# Mutating a minibinder against a Sphingomonas heptosyltransferase

The target was ADP-heptose:LPS heptosyltransferase from Sphingomonas, or possibly one domain of it. The site comprised a β-strand, its flanking loops and neighboring helices. Nothing was measured at the bench: all structures and effects on binding were computed.

Target sequence: MTIIVAPFSNSDIRDWPAEHFAAAIGHLADAWPGRIRVIGTANQRLRARDIVRQHDPDRVSNECGRIAWPQVVRELEAATCVIGNNSGVAHLAGRFGVPTLCVFSGSHQRLEWRPLGTSVVTLTRSIGCSPCHFDHGSSCPFDKACLRLITPRLVADTALALIAERARATAADAATPAQQELA

Starting minibinder, 66 residues: SLRRLRRAAERRMAAAAEVADRIERELAARGSIGPGTLLTIYVNVHPDDPGLPLRYVSPSWRRRRQ

The predicted pose of the binder on its target:
Amino acid sequence: MTIIVAPFSNSDIRDWPAEHFAAAIGHLADAWPGRIRVIGTANQRLRARDIVRQHDPDRVSNECGRIAWPQVVRELEAATCVIGNNSGVAHLAGRFGVPTLCVFSGSHQRLEWRPLGTSVVTLTRSIGCSPCHFDHGSSCPFDKACLRLITPRLVADTALALIAERARATAADAATPAQQELA
Amino acid sequence: SLRRLRRAAERRMAAAAEVADRIERELAARGSIGPGTLLTIYVNVHPDDPGLPLRYVSPSWRRRRQ
Repeated sequence: MTIIVAPFSNSDIRDWPAEHFAAAIGHLADAWPGRIRVIGTANQRLRARDIVRQHDPDRVSNECGRIAWPQVVRELEAATCVIGNNSGVAHLAGRFGVPTLCVFSGSHQRLEWRPLGTSVVTLTRSIGCSPCHFDHGSSCPFDKACLRLITPRLVADTALALIAERARATAADAATPAQQELA
Repeated sequence: SLRRLRRAAERRMAAAAEVADRIERELAARGSIGPGTLLTIYVNVHPDDPGLPLRYVSPSWRRRRQ
């Protein structure tokens, strides 16, 4: 059982803060028994170190630059849940029907940018400057408040709720013929 | 027929609303959201038709819109 975290995007205005990912991973590790794997490119490995380094390495690992794209595809298809920003990884996970939680910046507020799939939940928060249409975090005078106000606890709890919703749906589908015989 | 398609769409929307409601109740019970939280939760309704996305707005978001 694996939660995959894809914390980085093409544009840093869209990146939920690293310290928020680190805290959310801590909440998940406390409440959920499986592996938590952070993925990204080799260039992102040092940034991902700041996300994972305070956590138990038997539970939380930095996989940035460590797995080739074909393996990423296989890992996403097998994942229990995927957590990330608006990125290609989240879109692919949504296509596989994997429970997927996306945290969206208020910068552009484009619904067509959200991943598709019935197991996808997107969280966003509008504030007075939304949509600002900035492409870089350095342009934001509010330290990306629209993202920072989406708390680590909220993200972790939403991921757990989405995992539970999938388990609920699977149990309902399985209850029709085979499950009745075990009672 | 058009009647069958409409009923199927209504069932999918109701199912998505139930999912969103369960998630919101769980988040509220955990203290992750509350009155005045400005949060939008999108739960997809049409997995096989990407041209028909559904916006689902949390109760706090809906109360703010007039």

Initially, the binder's first strand paired with the target's through backbone hydrogen bonds, while its first helix lay along target Leu154 to Glu165. Each step mutated the parent sequence, meaning the best design so far, and was compared with it.

## Step 1: p.Ser32Ile

Predicted binding deteriorated after p.Ser32Ile. Binder Ser32, in a loop, had touched target Leu154 and hydrogen-bonded to Asp157. Isoleucine is bulkier and lacks a hydroxyl, which may explain why the variant could not be placed reliably.

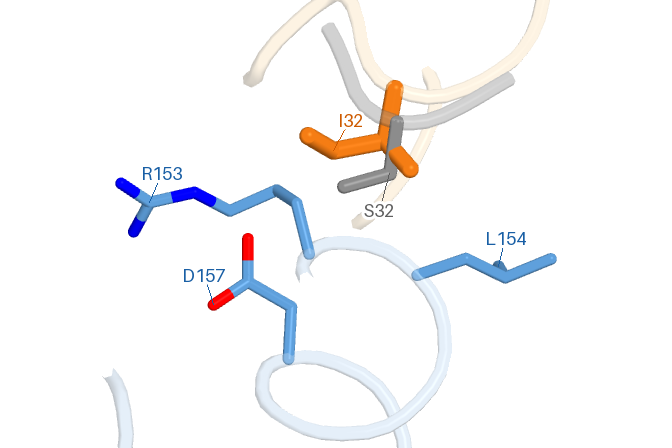
Close-up of p.Ser32Ile near Arg153, Leu154 and Asp157, with the old side chain gray, the new one orange and target residues blue. Here and below, any dashes link polar atoms that lie close in one sampled model; the text goes by what most predictions agree on, which may be fewer bonds.

## Step 2: p.Tyr42Phe/p.Asn44Glu

Under p.Tyr42Phe/p.Asn44Glu, modelled binding was impaired. Binder Tyr42 had rested against target Arg114 and paired with Thr122, while loop residue Asn44 hydrogen-bonded to Arg114 and the backbone of Pro115 and Gly117. Glutamate cannot donate hydrogen bonds as asparagine does, but no dependable complex emerged, and neither mutation was isolated.

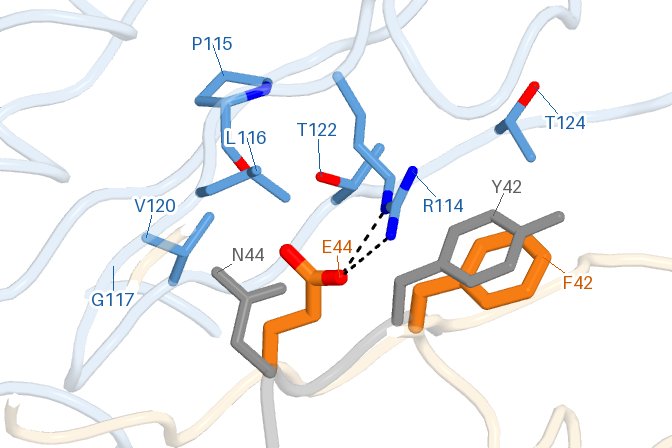
p.Tyr42Phe/p.Asn44Glu near target Arg114, Pro115, Gly117 and Thr122.

## Step 3: p.Glu26Lys

The p.Glu26Lys variant was predicted to bind about as well as the parent sequence. On the binder's helix, Glu26 had grazed target Ala161, and lysine leaned on it more fully. The tolerated charge reversal suggested a peripheral position, and the mutation was not kept.

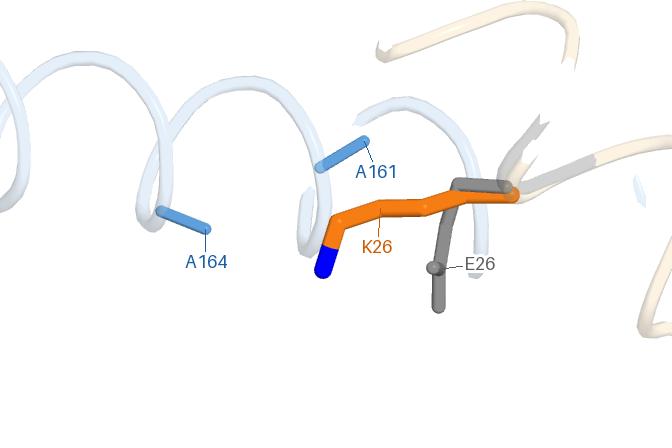
p.Glu26Lys beside target Ala161 and Ala164.

## Step 4: p.Arg22Val/p.Arg30His

Following p.Arg22Val/p.Arg30His, the computed complex showed impaired binding. Binder Arg22 and Arg30, both helical, had formed salt bridges with target Glu165 and Asp157, respectively. Losing their reach and charge together may have loosened the helix, though the resulting position was uncertain.

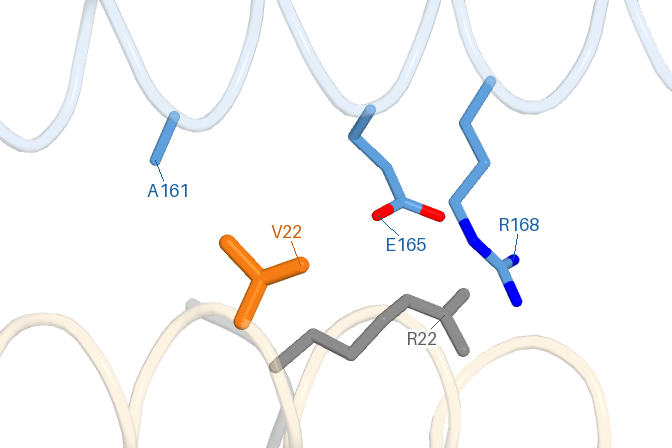
p.Arg22Val laid onto the earlier pose, near target Ala161, Glu165 and Arg168.

## Step 5: p.Asn44Ile/p.Arg55Ile

Binding was predicted to deteriorate after p.Asn44Ile/p.Arg55Ile, and no trustworthy arrangement was found. Binder Arg55, on the second strand, had made no lasting target contact. The likelier cause was therefore replacing Asn44's hydrogen-bonding amide with hydrocarbon, although Arg55 might have supported the binder's fold.

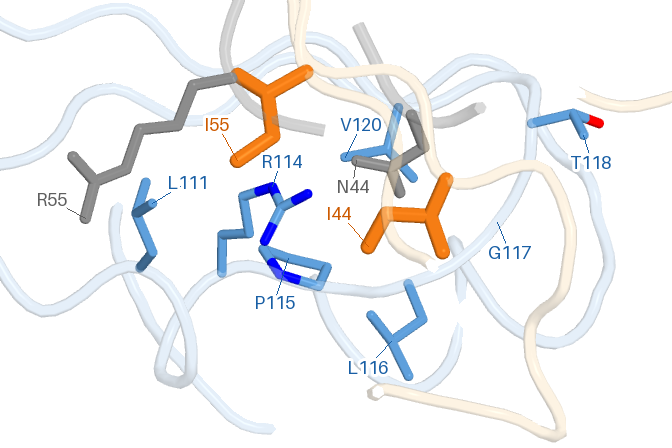
p.Asn44Ile/p.Arg55Ile laid onto the earlier pose, near target Arg114 to Thr118.

## Step 6: p.Thr40Ile/p.Arg55Tyr

Expected binding was impaired under p.Thr40Ile/p.Arg55Tyr. Binder Thr40 had lain against target Thr124 and paired with its backbone, whereas Arg55 had no steady partner. Isoleucine retains threonine's branching but loses its hydroxyl. With the complex unresolved, the responsible mutation remained unclear.

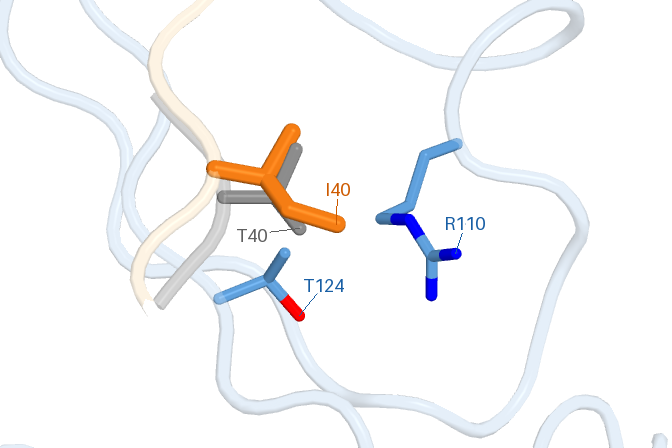
p.Thr40Ile near target Arg110 and Thr124.

## Step 7: p.Arg22Gln/p.Asn44Leu

For binding, the p.Arg22Gln/p.Asn44Leu variant was predicted to be worse, and its placement was unreliable. Glutamine could not reproduce binder Arg22's salt bridge to target Glu165, nor leucine Asn44's side-chain hydrogen bonds. Either loss could have mattered.

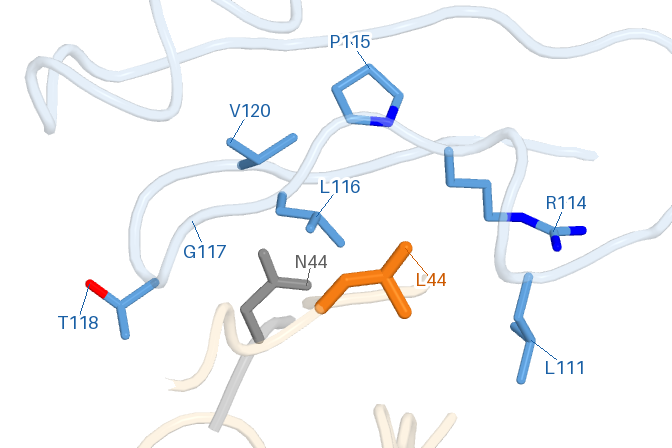
p.Asn44Leu beside target Arg114, Pro115 and Gly117.

## Step 8: p.Leu38Met/p.Asn44Lys

Following p.Leu38Met/p.Asn44Lys, the modelled complex showed impaired binding and no well-defined geometry. Binder Leu38, on the first strand, had touched target Arg125 and hydrogen-bonded to it through the backbone. Methionine was a conservative replacement, whereas lysine would bring positive charge toward target Arg114. Again, losing Asn44's compact amide was a plausible but unisolated cause.

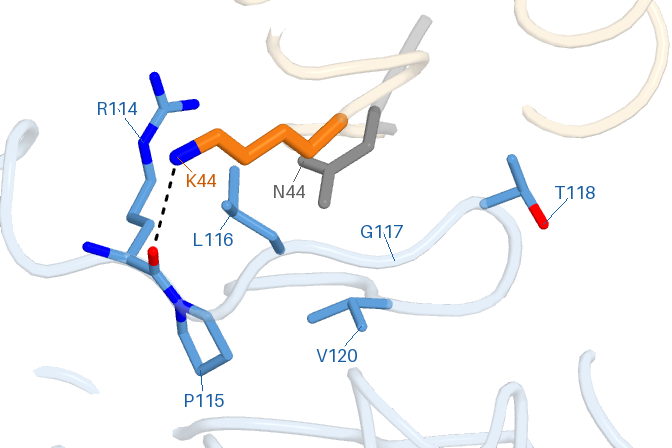
p.Asn44Lys near target Arg114 to Thr118.

## Step 9: p.Leu39Val

Predicted binding improved greatly after p.Leu39Val, and the variant became the parent sequence. On the binder's first strand, Leu39 had contacted target Leu123 and Leu154; valine met Arg125 and Leu154.

The binder also shifted. Its Val19 and Arg22 left target Glu165, and Arg22 escaped the like charge of Arg168. Binder Arg11 took over the Glu165 salt bridge, while Arg12 hydrogen-bonded to the backbone of target Thr118. The smaller, strand-favoring valine may have eased this rearrangement.

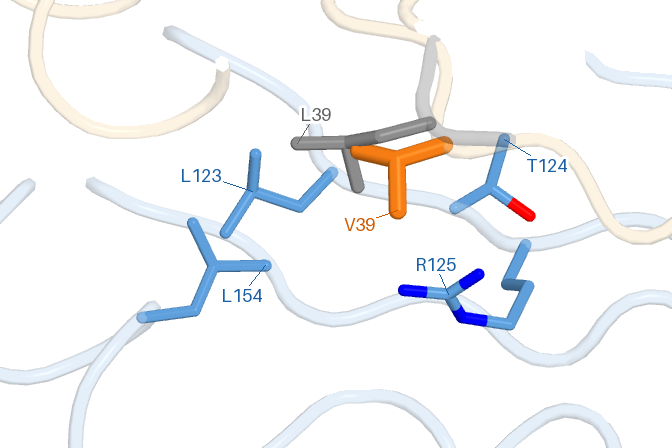
p.Leu39Val among target Leu123, Thr124, Arg125 and Leu154.

## Step 10: p.Ile41Val/p.Pro53Tyr

Under p.Ile41Val/p.Pro53Tyr, computed binding was severely impaired. Valine preserved binder Ile41's strand contact with target Leu123, but tyrosine lost the contact between loop residue Pro53 and target Arg114. The binder shifted, returning Arg22 to Glu165 and losing the new Arg11 and Arg12 interactions. Proline's rigidity may have mattered, though the mutations were not separated.

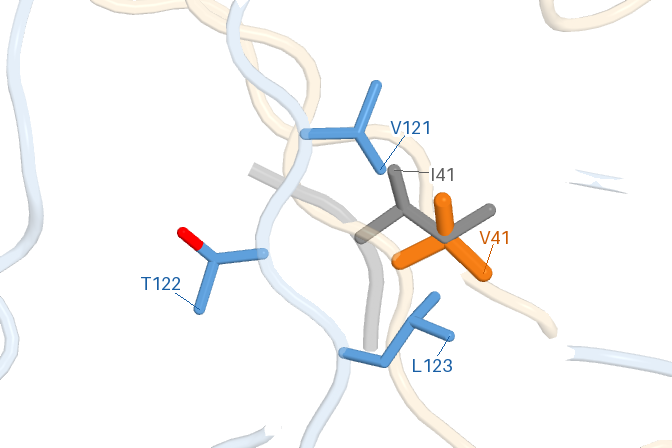
p.Ile41Val beside target Val121, Thr122 and Leu123.

## Step 11: p.Arg22Asp

The p.Arg22Asp variant was predicted to bind far worse. In the parent sequence, binder Arg22 now formed a salt bridge with target Asp157. Aspartate instead ended up near the like-charged Glu165 as the binder moved, and Arg11 and Arg12 lost their hold on Glu165 and Thr118.

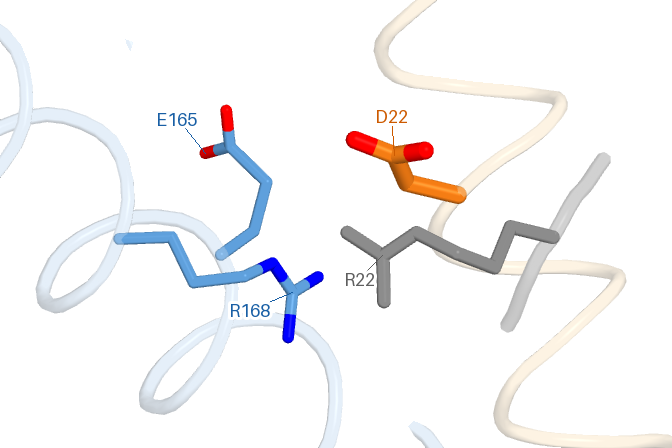
p.Arg22Asp near target Glu165 and Arg168, with the old binder laid onto the new pose.

## Step 12: p.Arg22Val

Following p.Arg22Val, the complex showed sharply impaired binding in the prediction. Valine gave up the bridge to target Asp157 and settled against Glu165. Binder Ile23 gained contact with target Ala161 and Leu162, but the same Arg11 and Arg12 interactions vanished. Since valine is neutral, the shared displacement explained these last two results better than repulsion alone.

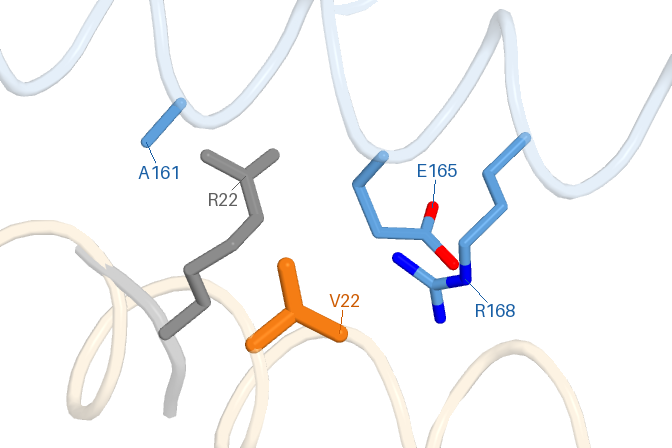
p.Arg22Val near target Ala161, Glu165 and Arg168, with the old binder laid onto the new pose.

## Step 13: p.Arg22Glu/p.Val39Leu

Modelled binding improved after p.Arg22Glu/p.Val39Leu, giving a new parent sequence. Binder Glu22 abandoned the bridge to target Asp157 and found no steady partner, while Leu39 kept valine's contacts with Arg125 and Leu154. Binder Tyr42 stopped packing against target Thr122, but the Arg11 and Arg12 interactions survived.

These contacts did not explain the gain. They did show that neither Val39 nor Arg22 was essential to the shifted arrangement.

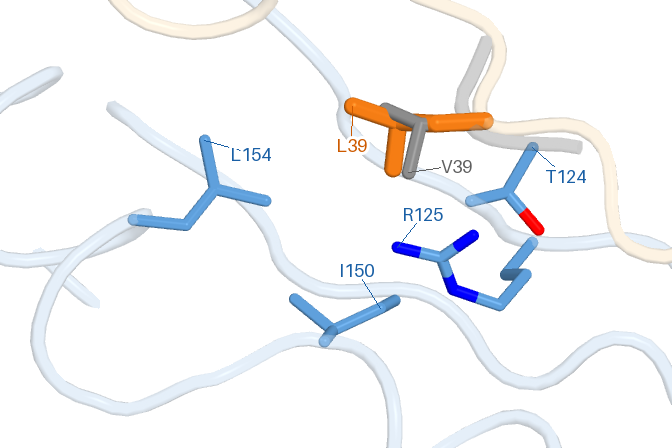
p.Val39Leu among target Thr124, Arg125, Ile150 and Leu154.

## Step 14: p.Ser32Leu

Predicted binding was greatly impaired under p.Ser32Leu, with no reliable placement. Binder Ser32 now only brushed target Leu149, so lost contacts explained little. Together with the earlier isoleucine result, this suggested that the loop itself needed a small or polar residue.

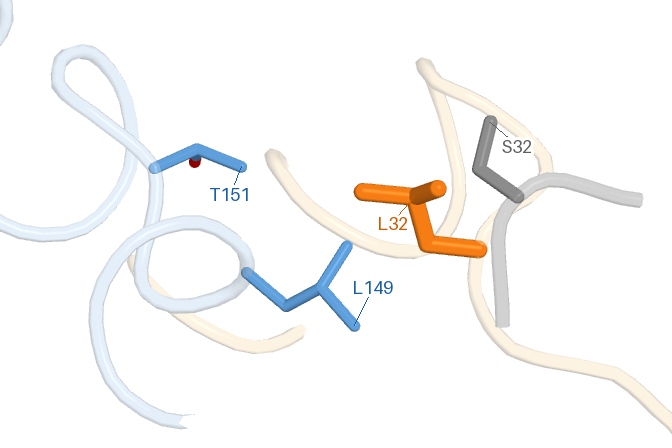
p.Ser32Leu laid onto the earlier pose, near target Leu149 and Thr151.

## Step 15: p.Pro53Gln

The p.Pro53Gln variant was expected to bind much worse, and its complex was uncertain. Binder Pro53 had rested on target Arg114. Flexible glutamine probably lacked the backbone restraint that presented this loop to the target.

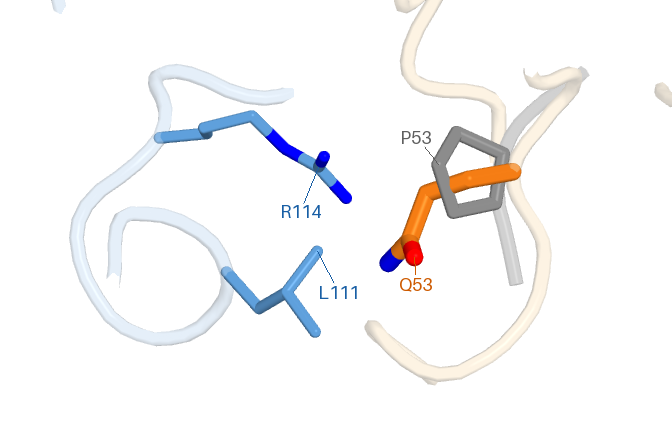
p.Pro53Gln near target Leu111 and Arg114.

## Step 16: p.Pro53Glu

Following p.Pro53Glu, the computed complex showed severely impaired binding. Glutamate could in principle have paired with target Arg114, where the binder's proline had sat, yet no convincing arrangement emerged. Shape therefore seemed more important here than complementary charge.

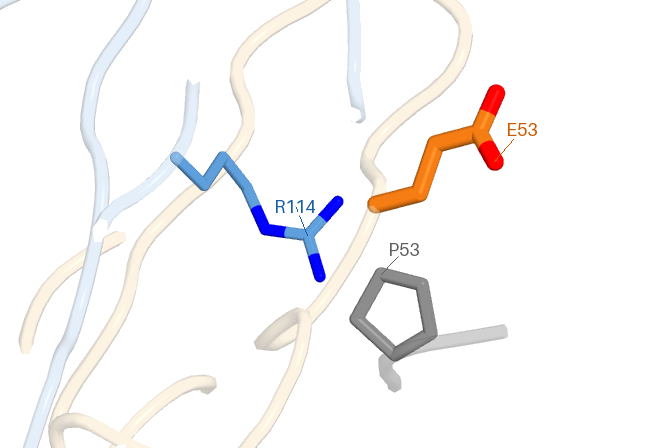
p.Pro53Glu laid onto the earlier pose, beside target Arg114.

## Step 17: p.Leu27Ile/p.Gly36Arg

Predicted binding deteriorated after p.Leu27Ile/p.Gly36Arg. Helical binder Leu27 had pressed against target Thr151, which isoleucine only grazed. Arginine lost Gly36's faint contacts with target Ser126 and Ile127, and neighboring binder Thr37 lost its backbone hydrogen bond to Arg125. Poorer helix contact or a reshaped loop could each have contributed.

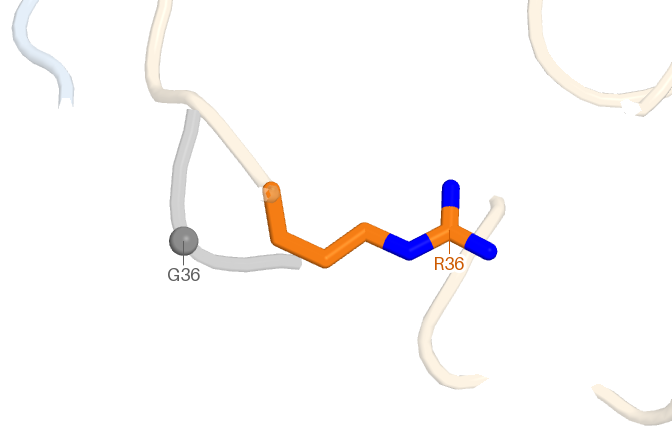
p.Gly36Arg, with no target residue close enough to be drawn.

## What this target favors

The best design came from step 13: SLRRLRRAAERRMAAAAEVADEIERELAARGSIGPGTLLTIYVNVHPDDPGLPLRYVSPSWRRRRQ

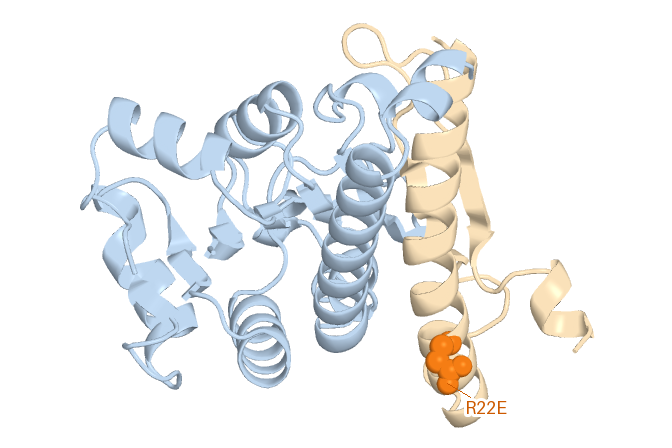
The final complex, with the target pale blue, the binder pale orange and the side chain differing from the start as orange spheres.

Its modelled interface was confident, and its predicted binding far exceeded the start's. Because Leu39 had been restored, p.Arg22Glu was the only net mutation and accounted for that overall gain. It may have worked indirectly, leaving target Glu165 to binder Arg11, though why aspartate and valine fared differently alongside Val39 remained unclear.

The predictions favored a binder strand, Leu38 to Tyr42, paired with target Ser126, Thr124 and Thr122. Hydrophobic side chains at binder positions 39, 41 and 43 covered target Leu154, Leu123 and Val121. Beyond the strand, the preferred residues were Asn44, hydrogen-bonding to the target loop, and Pro53 against target Arg114.

On the helix, the favored arrangement paired binder Arg11 with target Glu165, Arg12 with the Thr118 backbone, and Glu24 with Arg125. Nonpolar Ala15, Val19, Ile23 and Leu27 lined the target from Glu165 back to Thr151.

The predictions argued against bulky hydrophobic residues at binder position 32, replacing Pro53, and mutations that pulled Arg11 and Arg12 away. They also disfavored replacing Asn44, though that was only tested alongside other mutations.